The target is a 4'-phosphopantetheinyl transferase superfamily protein from an unclassified Streptomyces, possibly a single domain of it. The site spans its N-terminal segment, the face of several strands, and adjoining loops and helices.

Target sequence: MVVPGAEAVGVDIENGVITPRAAGFVLAERERRTLLGPPGGYTARDLFAAKEAAFKALSSMGRLGDFTFWRIGLRRFGDGLLASYRGEPVPVWVRSEADLSFAVAIRR

The starting design is a 71-residue minibinder: NNVPLTAAAKKLIAEAIKVLEDMLKDNPDISKLARKQLKEAIRGLKKLLKAGTIPKNGTGIFAQMRKPADQ

A model of the two together, with the target as the first chain:
């Protein structure tokens, strides 16, 4: 994975069950419609891991306040995801197996 | 509060470690902070493999939202 000039990296690993209520609270309707399930190829746990990794990458630079997490939007980007917050793009790579999701977010 | 890692989960963690190690090797121009974060993540993943278990709720601000008794 090529990450030239990265200023921060966020890594997250998730296990367990993401309830529909939790998914509805954290993911925007567009994210659920476009990213979850067979058309999107991601699970709710994958997307939680992606947002958590992005949050860690962004917060390690001292930029985030309360209620920032759900303002991190996710979109499909190449073979992975692009997180964004206030115009700041944060590429996210995600891999998963049945019970585990792993995400890496890159802040340039 | 820990659950056992499945064989598939261990395989994924091993792959994740390799990806992160390759990122350190292949990207010499990343910041000191990014390098530290990668090394800490690798160390943590290696500890998970050695322990054979993983915390039930993972890490980060969403951990509380997955607990059955807590929001």
């Amino acid at each position: 994975m090529v990450v030239p000039g990265a200023e921060a990296v966020g890594v997250d690993i998730e296990n367990g069950v993401i309830t529909p209520r939790a998914a509805g609270f954290v993911l925007a309707e567009r994210e659920r419609r476009t990213l979850l399930g067979p058309p999107g190829g991601y699970t709710a746990r994958d997307l939680f891991a992606a947002k958590e990794a992005a949050f860690k990458a962004l917060s390690s630079m001292g930029r985030l306040g309360d209620f920032t997490f759900w303002r991190i939007g996710l979109r499909r980007f190449g073979d992975g995801l692009l997180a964004s917050y206030r115009g700041e793009p944060v590429p996210v790579w995600v891999r998963s197996e049945a019970d585990l999701s792993f995400a890496v977010a890159i802040r340039r | 509060n820990n659950v056992p890692l499945t064989a598939a989960a261990k395989k994924l963690i091993a792959e994740a470690i390799k990806v992160l190690e390759d990122m350190l090797k292949d990207n010499p121009d990343i910041s000191k902070l990014a390098r530290k974060q990668l090394k800490e993540a690798i160390r943590g993943l290696k500890k998970l493999l050695k322990a054979g278990t993983i915390p039930k709720n993972g890490t980060g601000i969403f951990a509380q939202m997955r607990k059955p008794a807590d929001q």

All structures and outcomes here are computed predictions, and real binding may differ. Each trial is compared with the reference, the best design up to that point.

With L45A, predicted affinity is essentially unchanged, and the starting design remains the reference. Leu45, in the binder's second helix, only grazes target Ile13 and Phe102, and alanine still grazes Ile13. The binder's own Ile13 also stops packing against target Ile13, but neither loss appears costly.

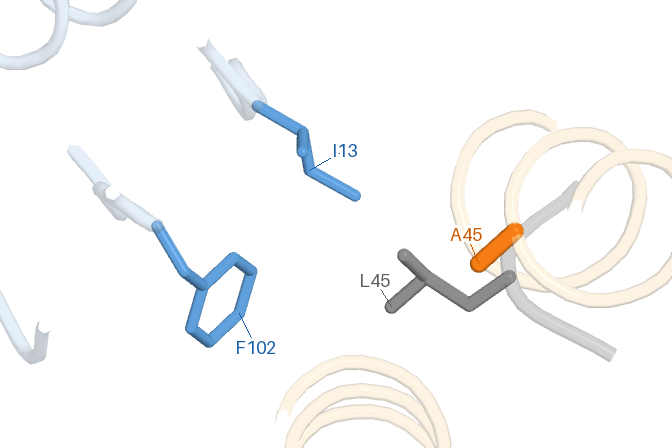
L45A near target Ile13 and Phe102, with the old side chain gray, the new one orange and target residues blue. Only one of the repeated predictions is pictured each time, with dashes for its possible hydrogen bonds; only those that persist from model to model count as bonds in the text.

N27H+Q37R ranks far worse and is discarded. Binder Asn27, in the loop after the first helix, hydrogen-bonds to the backbone of target Met1 and Val3. Gln37, in the second helix, packs against target Ala8 and Val9 and hydrogen-bonds to Ser60 and the Val9 backbone. The variant cannot be placed reliably on the target. Both amides may supply a geometry that the larger replacements cannot match, though their effects are not separable.

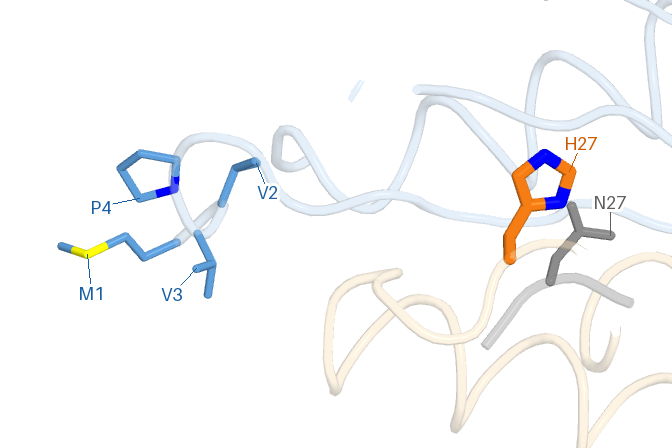
N27H beside target Met1, Val2, Val3 and Pro4.

For L38Q+R66K, predicted affinity falls sharply, and the reference stands. Binder Leu38, in the second helix, rests on target Val9, while Arg66, in the third, only brushes Phe48. Again no dependable binding arrangement emerges. Placing a polar amide against valine is a plausible cause, but the lysine may share responsibility.

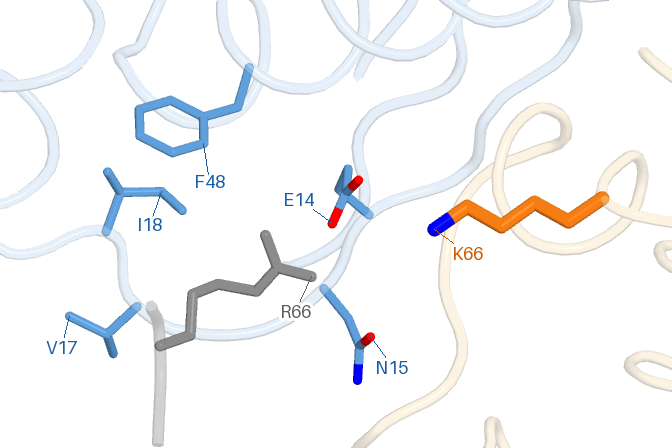
R66K, overlaid on the earlier design's pose, with target Glu14, Asn15, Val17, Ile18 and Phe48.

A16S+I61N raises predicted affinity and becomes the reference. In the binder's first helix, Ser16 packs against target Phe102 as alanine did. Loop residue Asn61 makes no consistent target contact, giving up the backbone hydrogen bond from Ile61 to target Glu52. Binder Pro55 and Lys56 lose their backbone bonds to target Asn15, while Pro68 gains packing on target Trp70. These contacts do not account for the improvement, and neither substitution can be credited alone.

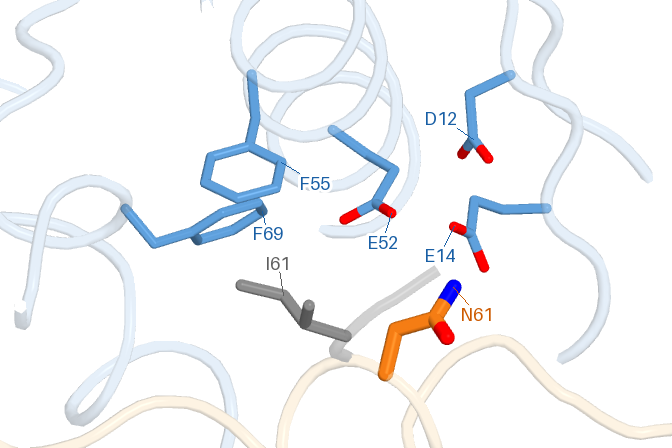
I61N with target Asp12, Glu14, Glu52, Phe55 and Phe69.

L48Y+N61I ranks better and is carried forward. Leu48, in the binder's second helix, has no stable target contact in the reference, and tyrosine just reaches target Ile13. The restored Ile61 regains its backbone bond to target Glu52 and packs against Phe55 and Lys56. The binder also shifts: its Leu45 and Ile54 settle onto target Ile13, while its Phe62 leaves target Val26 and Phe48 and its Pro68 leaves Trp70. The new hydrophobic packing may explain the gain, although the two substitutions are not isolated.

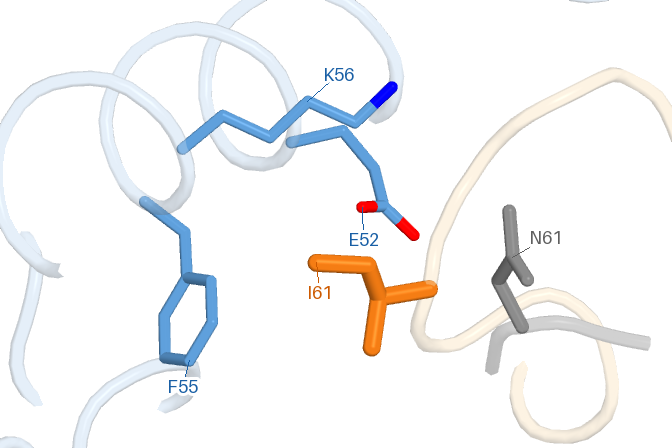
N61I with target Glu52, Phe55 and Lys56, the old binder overlaid on the new pose.

F62H+R66Y leaves predicted affinity about level, so the reference is kept. In the binder's third helix, Phe62 packs against target Glu52, Phe55 and Phe69, whereas histidine only skims Glu52. Arg66 now forms a salt bridge with target Glu14, hydrogen-bonds to the Asn15 backbone and packs against Ile18 and Phe48. Tyrosine exchanges all this for packing on Phe25. That contact, with a new one between binder Lys67 and target Trp70, may offset the losses.

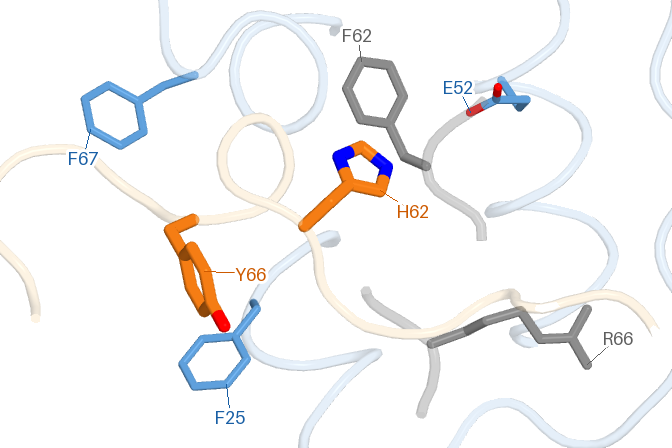
F62H+R66Y with target Phe25, Glu52 and Phe67, the old binder overlaid on the new pose.

M23F brings a large decrease in predicted affinity and is rejected. Met23, in the binder's first helix, fits among target Met1, Val3 and Val104. Phenylalanine keeps the first two contacts but meets Ile106 instead of Val104, and nearby binder Leu20 loses its packing on target Val11. A flexible chain probably suits this hydrophobic space better than a rigid ring, which may disturb neighboring contacts.

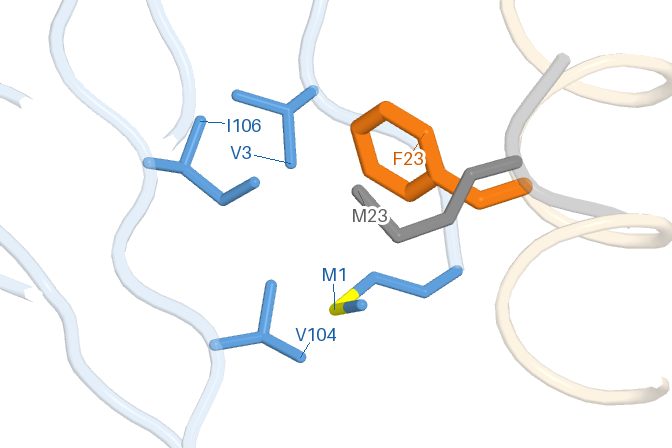
M23F among target Met1, Val3, Val104 and Ile106.

T6S ranks alongside the reference and is not adopted. Thr6, in the loop before the binder's first helix, has no persistent target contact, while serine hydrogen-bonds to target Asp99. Such a peripheral bond may add little because both partners could otherwise bond to water.

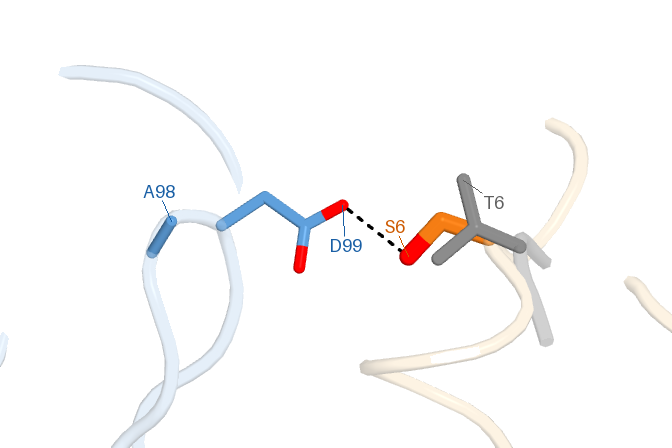
T6S near target Ala98 and Asp99.

Predicted affinity holds steady with I13L+L20F, both in the binder's first helix, and the reference stays. Binder Ile13 packs against target Ile13 and Leu100, but leucine retains only a glancing contact with the former. Phe20 keeps the contacts of Leu20 with target Val11 and Phe102 and adds Val104, which binder Met23 ceases to touch. The packing seems to be redistributed without net benefit.

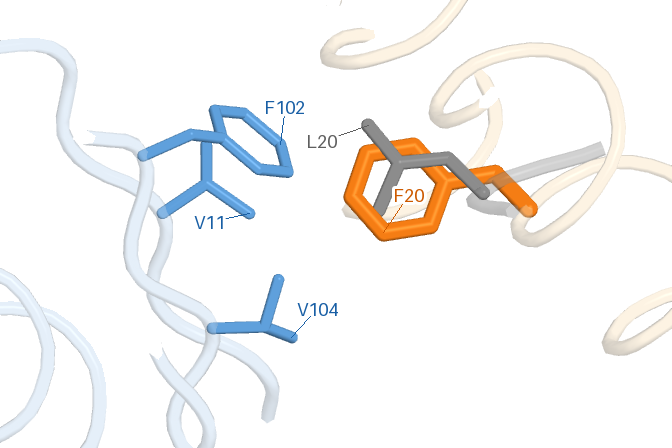
L20F against target Val11, Phe102 and Val104.

D29L lowers predicted affinity and is dropped. In the current reference, binder loop residue Asp29 lies lightly against target Gly5, and leucine packs on Pro4 instead. Meanwhile binder Asn27 loses its hydrogen bond to the target Met1 backbone and its packing on Val2, and binder Met23 loses target Val3. The new contact apparently comes at the expense of the wider hold on the target's N-terminus.

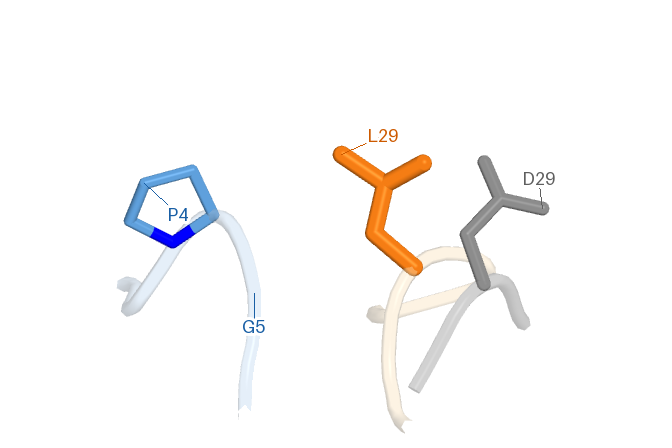
D29L beside target Pro4 and Gly5.

I13M+D26S makes no appreciable difference to predicted affinity and is not retained. In the binder's first helix, Met13 preserves packing on target Ile13 but not on Leu100. Ser26 loses the marginal contact of aspartate with target Met1, whose backbone gains a hydrogen bond from binder Asp22. Binder position 13 thus seems to tolerate several aliphatic shapes.

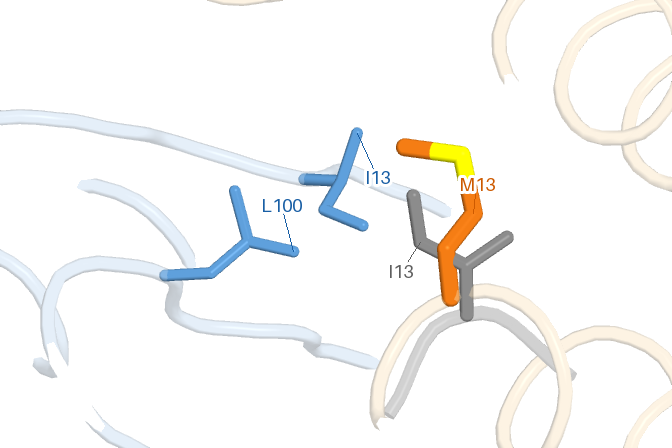
I13M with target Ile13 and Leu100.

With N57Y, predicted affinity increases, and this variant becomes the reference. Binder loop residue Asn57 grazes target Glu14 and Asn15, and tyrosine grazes only Glu14. Binder Arg66 gains a hydrogen bond to the target Val17 backbone, while binder Gly58 and Thr59 lose bonds to target Asp12, Ile13 and Asn15. The benefit belongs to this substitution, but its direct contacts do not explain it; the loop may settle differently.

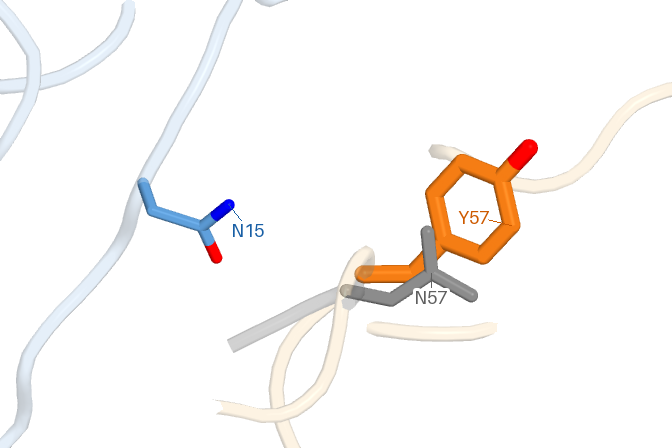
N57Y near target Asn15.

F62Q+R66H ranks worse and is set aside. Binder Phe62 now packs against target Phe48, Lys51, Glu52, Phe55 and Phe69, while Arg66 pairs with target Glu14 and bonds to the backbone of Asn15 and Val17. Neither replacement maintains a target contact. Unlike F62H+R66Y, this pair offers no substitute packing from either position, which may be why it fares less well.

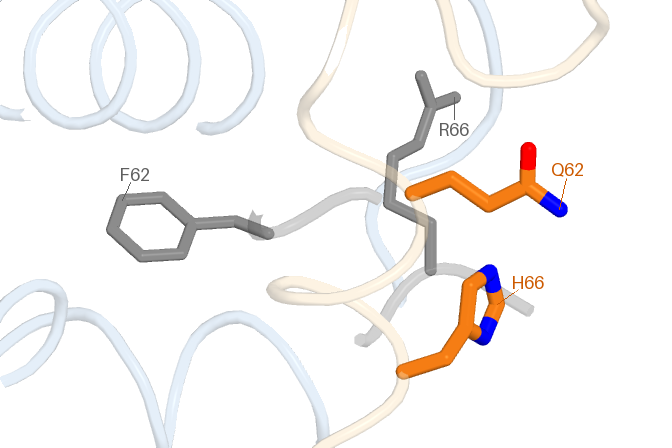
F62Q+R66H, with the old binder overlaid on the new pose and no target residue close enough to be drawn.

Predicted affinity decreases with I30E+K56T, two binder loop substitutions, leaving the reference in place. Ile30 packs against target Ala6, whereas glutamate only brushes Gly5 and Ala6, and binder Asn27 again loses its bond to target Met1. Position 56 touches target Asn15 lightly with either side chain. A charge beside the nonpolar N-terminal segment is the likelier cause, though it is not tested alone.

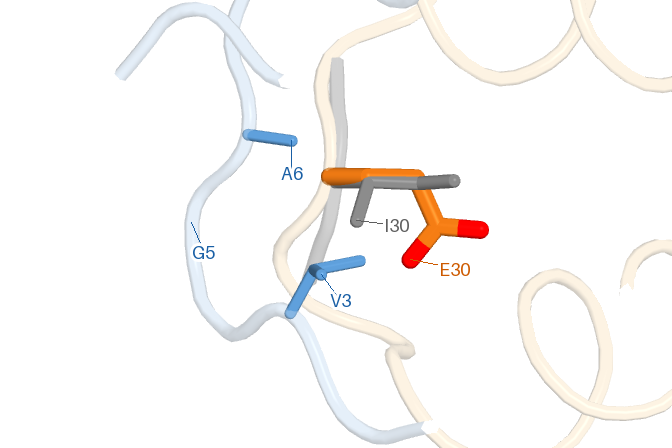
I30E near target Val3, Gly5 and Ala6.

Under A9I+M23I, predicted affinity falls, and the pair is not kept. In the binder's first helix, Ile9 packs against target Leu100 just as alanine does. Ile23 keeps target Met1 but loses Val3 and Val104, suggesting that a shorter, branched chain lacks the reach of methionine. This agrees with the sensitivity seen for M23F, although Ile9 may contribute.

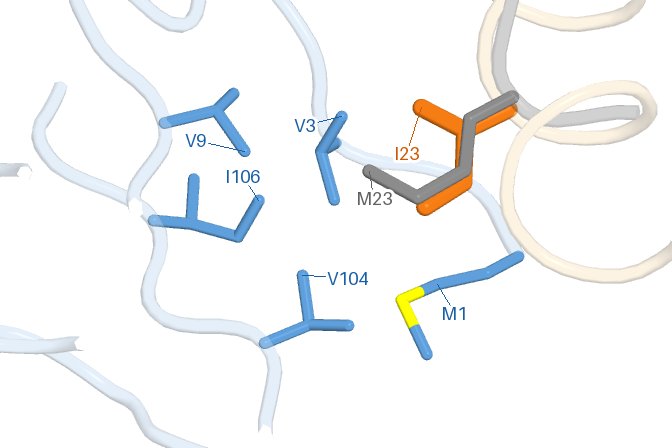
M23I with target Met1, Val3, Val9, Val104 and Ile106.

F62W ranks about the same and does not replace the reference. Binder Trp62 reproduces the packing of phenylalanine against target Phe48, Lys51, Glu52, Phe55 and Phe69, along with the backbone hydrogen bond to Glu52. This patch evidently accommodates a larger ring without rewarding it.

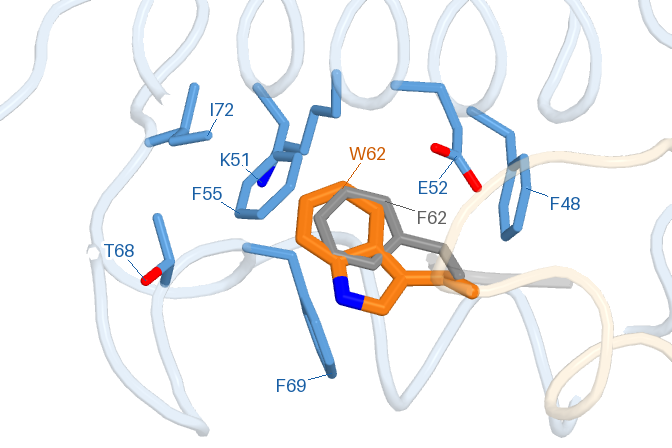
F62W among target Phe48, Lys51, Glu52, Phe55 and Phe69.

The best design overall carries A16S+L48Y+N57Y, with Ile61 restored. It ranks far better than the starting design, and its interface is predicted with confidence.

Final sequence: NNVPLTAAAKKLIAESIKVLEDMLKDNPDISKLARKQLKEAIRGLKKYLKAGTIPKYGTGIFAQMRKPADQ

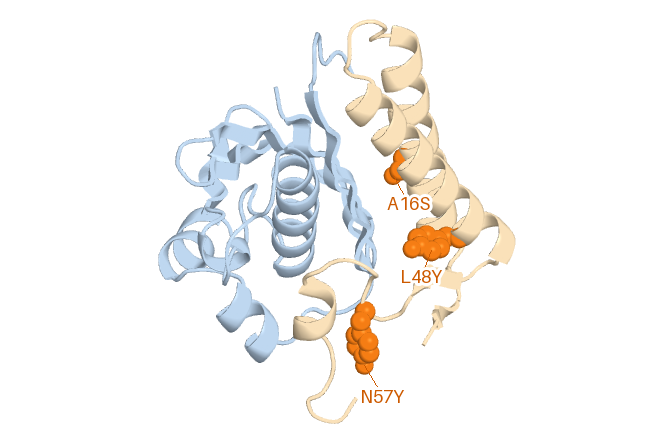
The final complex, with the target pale blue, the binder pale orange and side chains that differ from the start as orange spheres.

Against this target, the predictions favor a largely hydrophobic binder face, formed by Ala9, Leu12, Ile13, Leu20, Met23, Leu38 and Ala41, over target Val9, Val11, Ile13, Leu100, Phe102 and Val104. Binder position 23 does best with long, flexible methionine, while positions 13, 20 and 45 appear more forgiving. Along the target's N-terminal backbone, the predictions favor keeping the hydrogen bonds of binder Asn27, Ser31 and Gln37, supported by Asp29 and a nonpolar Ile30. At the target's helical patch, a large aromatic residue suits binder position 62, with Ile61 beside it and Arg66 reaching target Glu14, although one alternative pairing is tolerated. Ser16, Tyr48 and Tyr57 are worth retaining in the binder, though only Tyr57 has an isolated benefit.

The predictions disfavor a rigid ring at binder position 23 and leucine at 29. Paired substitutions also argue, less conclusively, against a branched chain at 23, polar or charged residues at 30 and 38, larger replacements for the amides at 27 and 37, and leaving both 62 and 66 out of contact. An added contact does not by itself raise predicted affinity, particularly when it loosens the binder's hold on the target's N-terminus.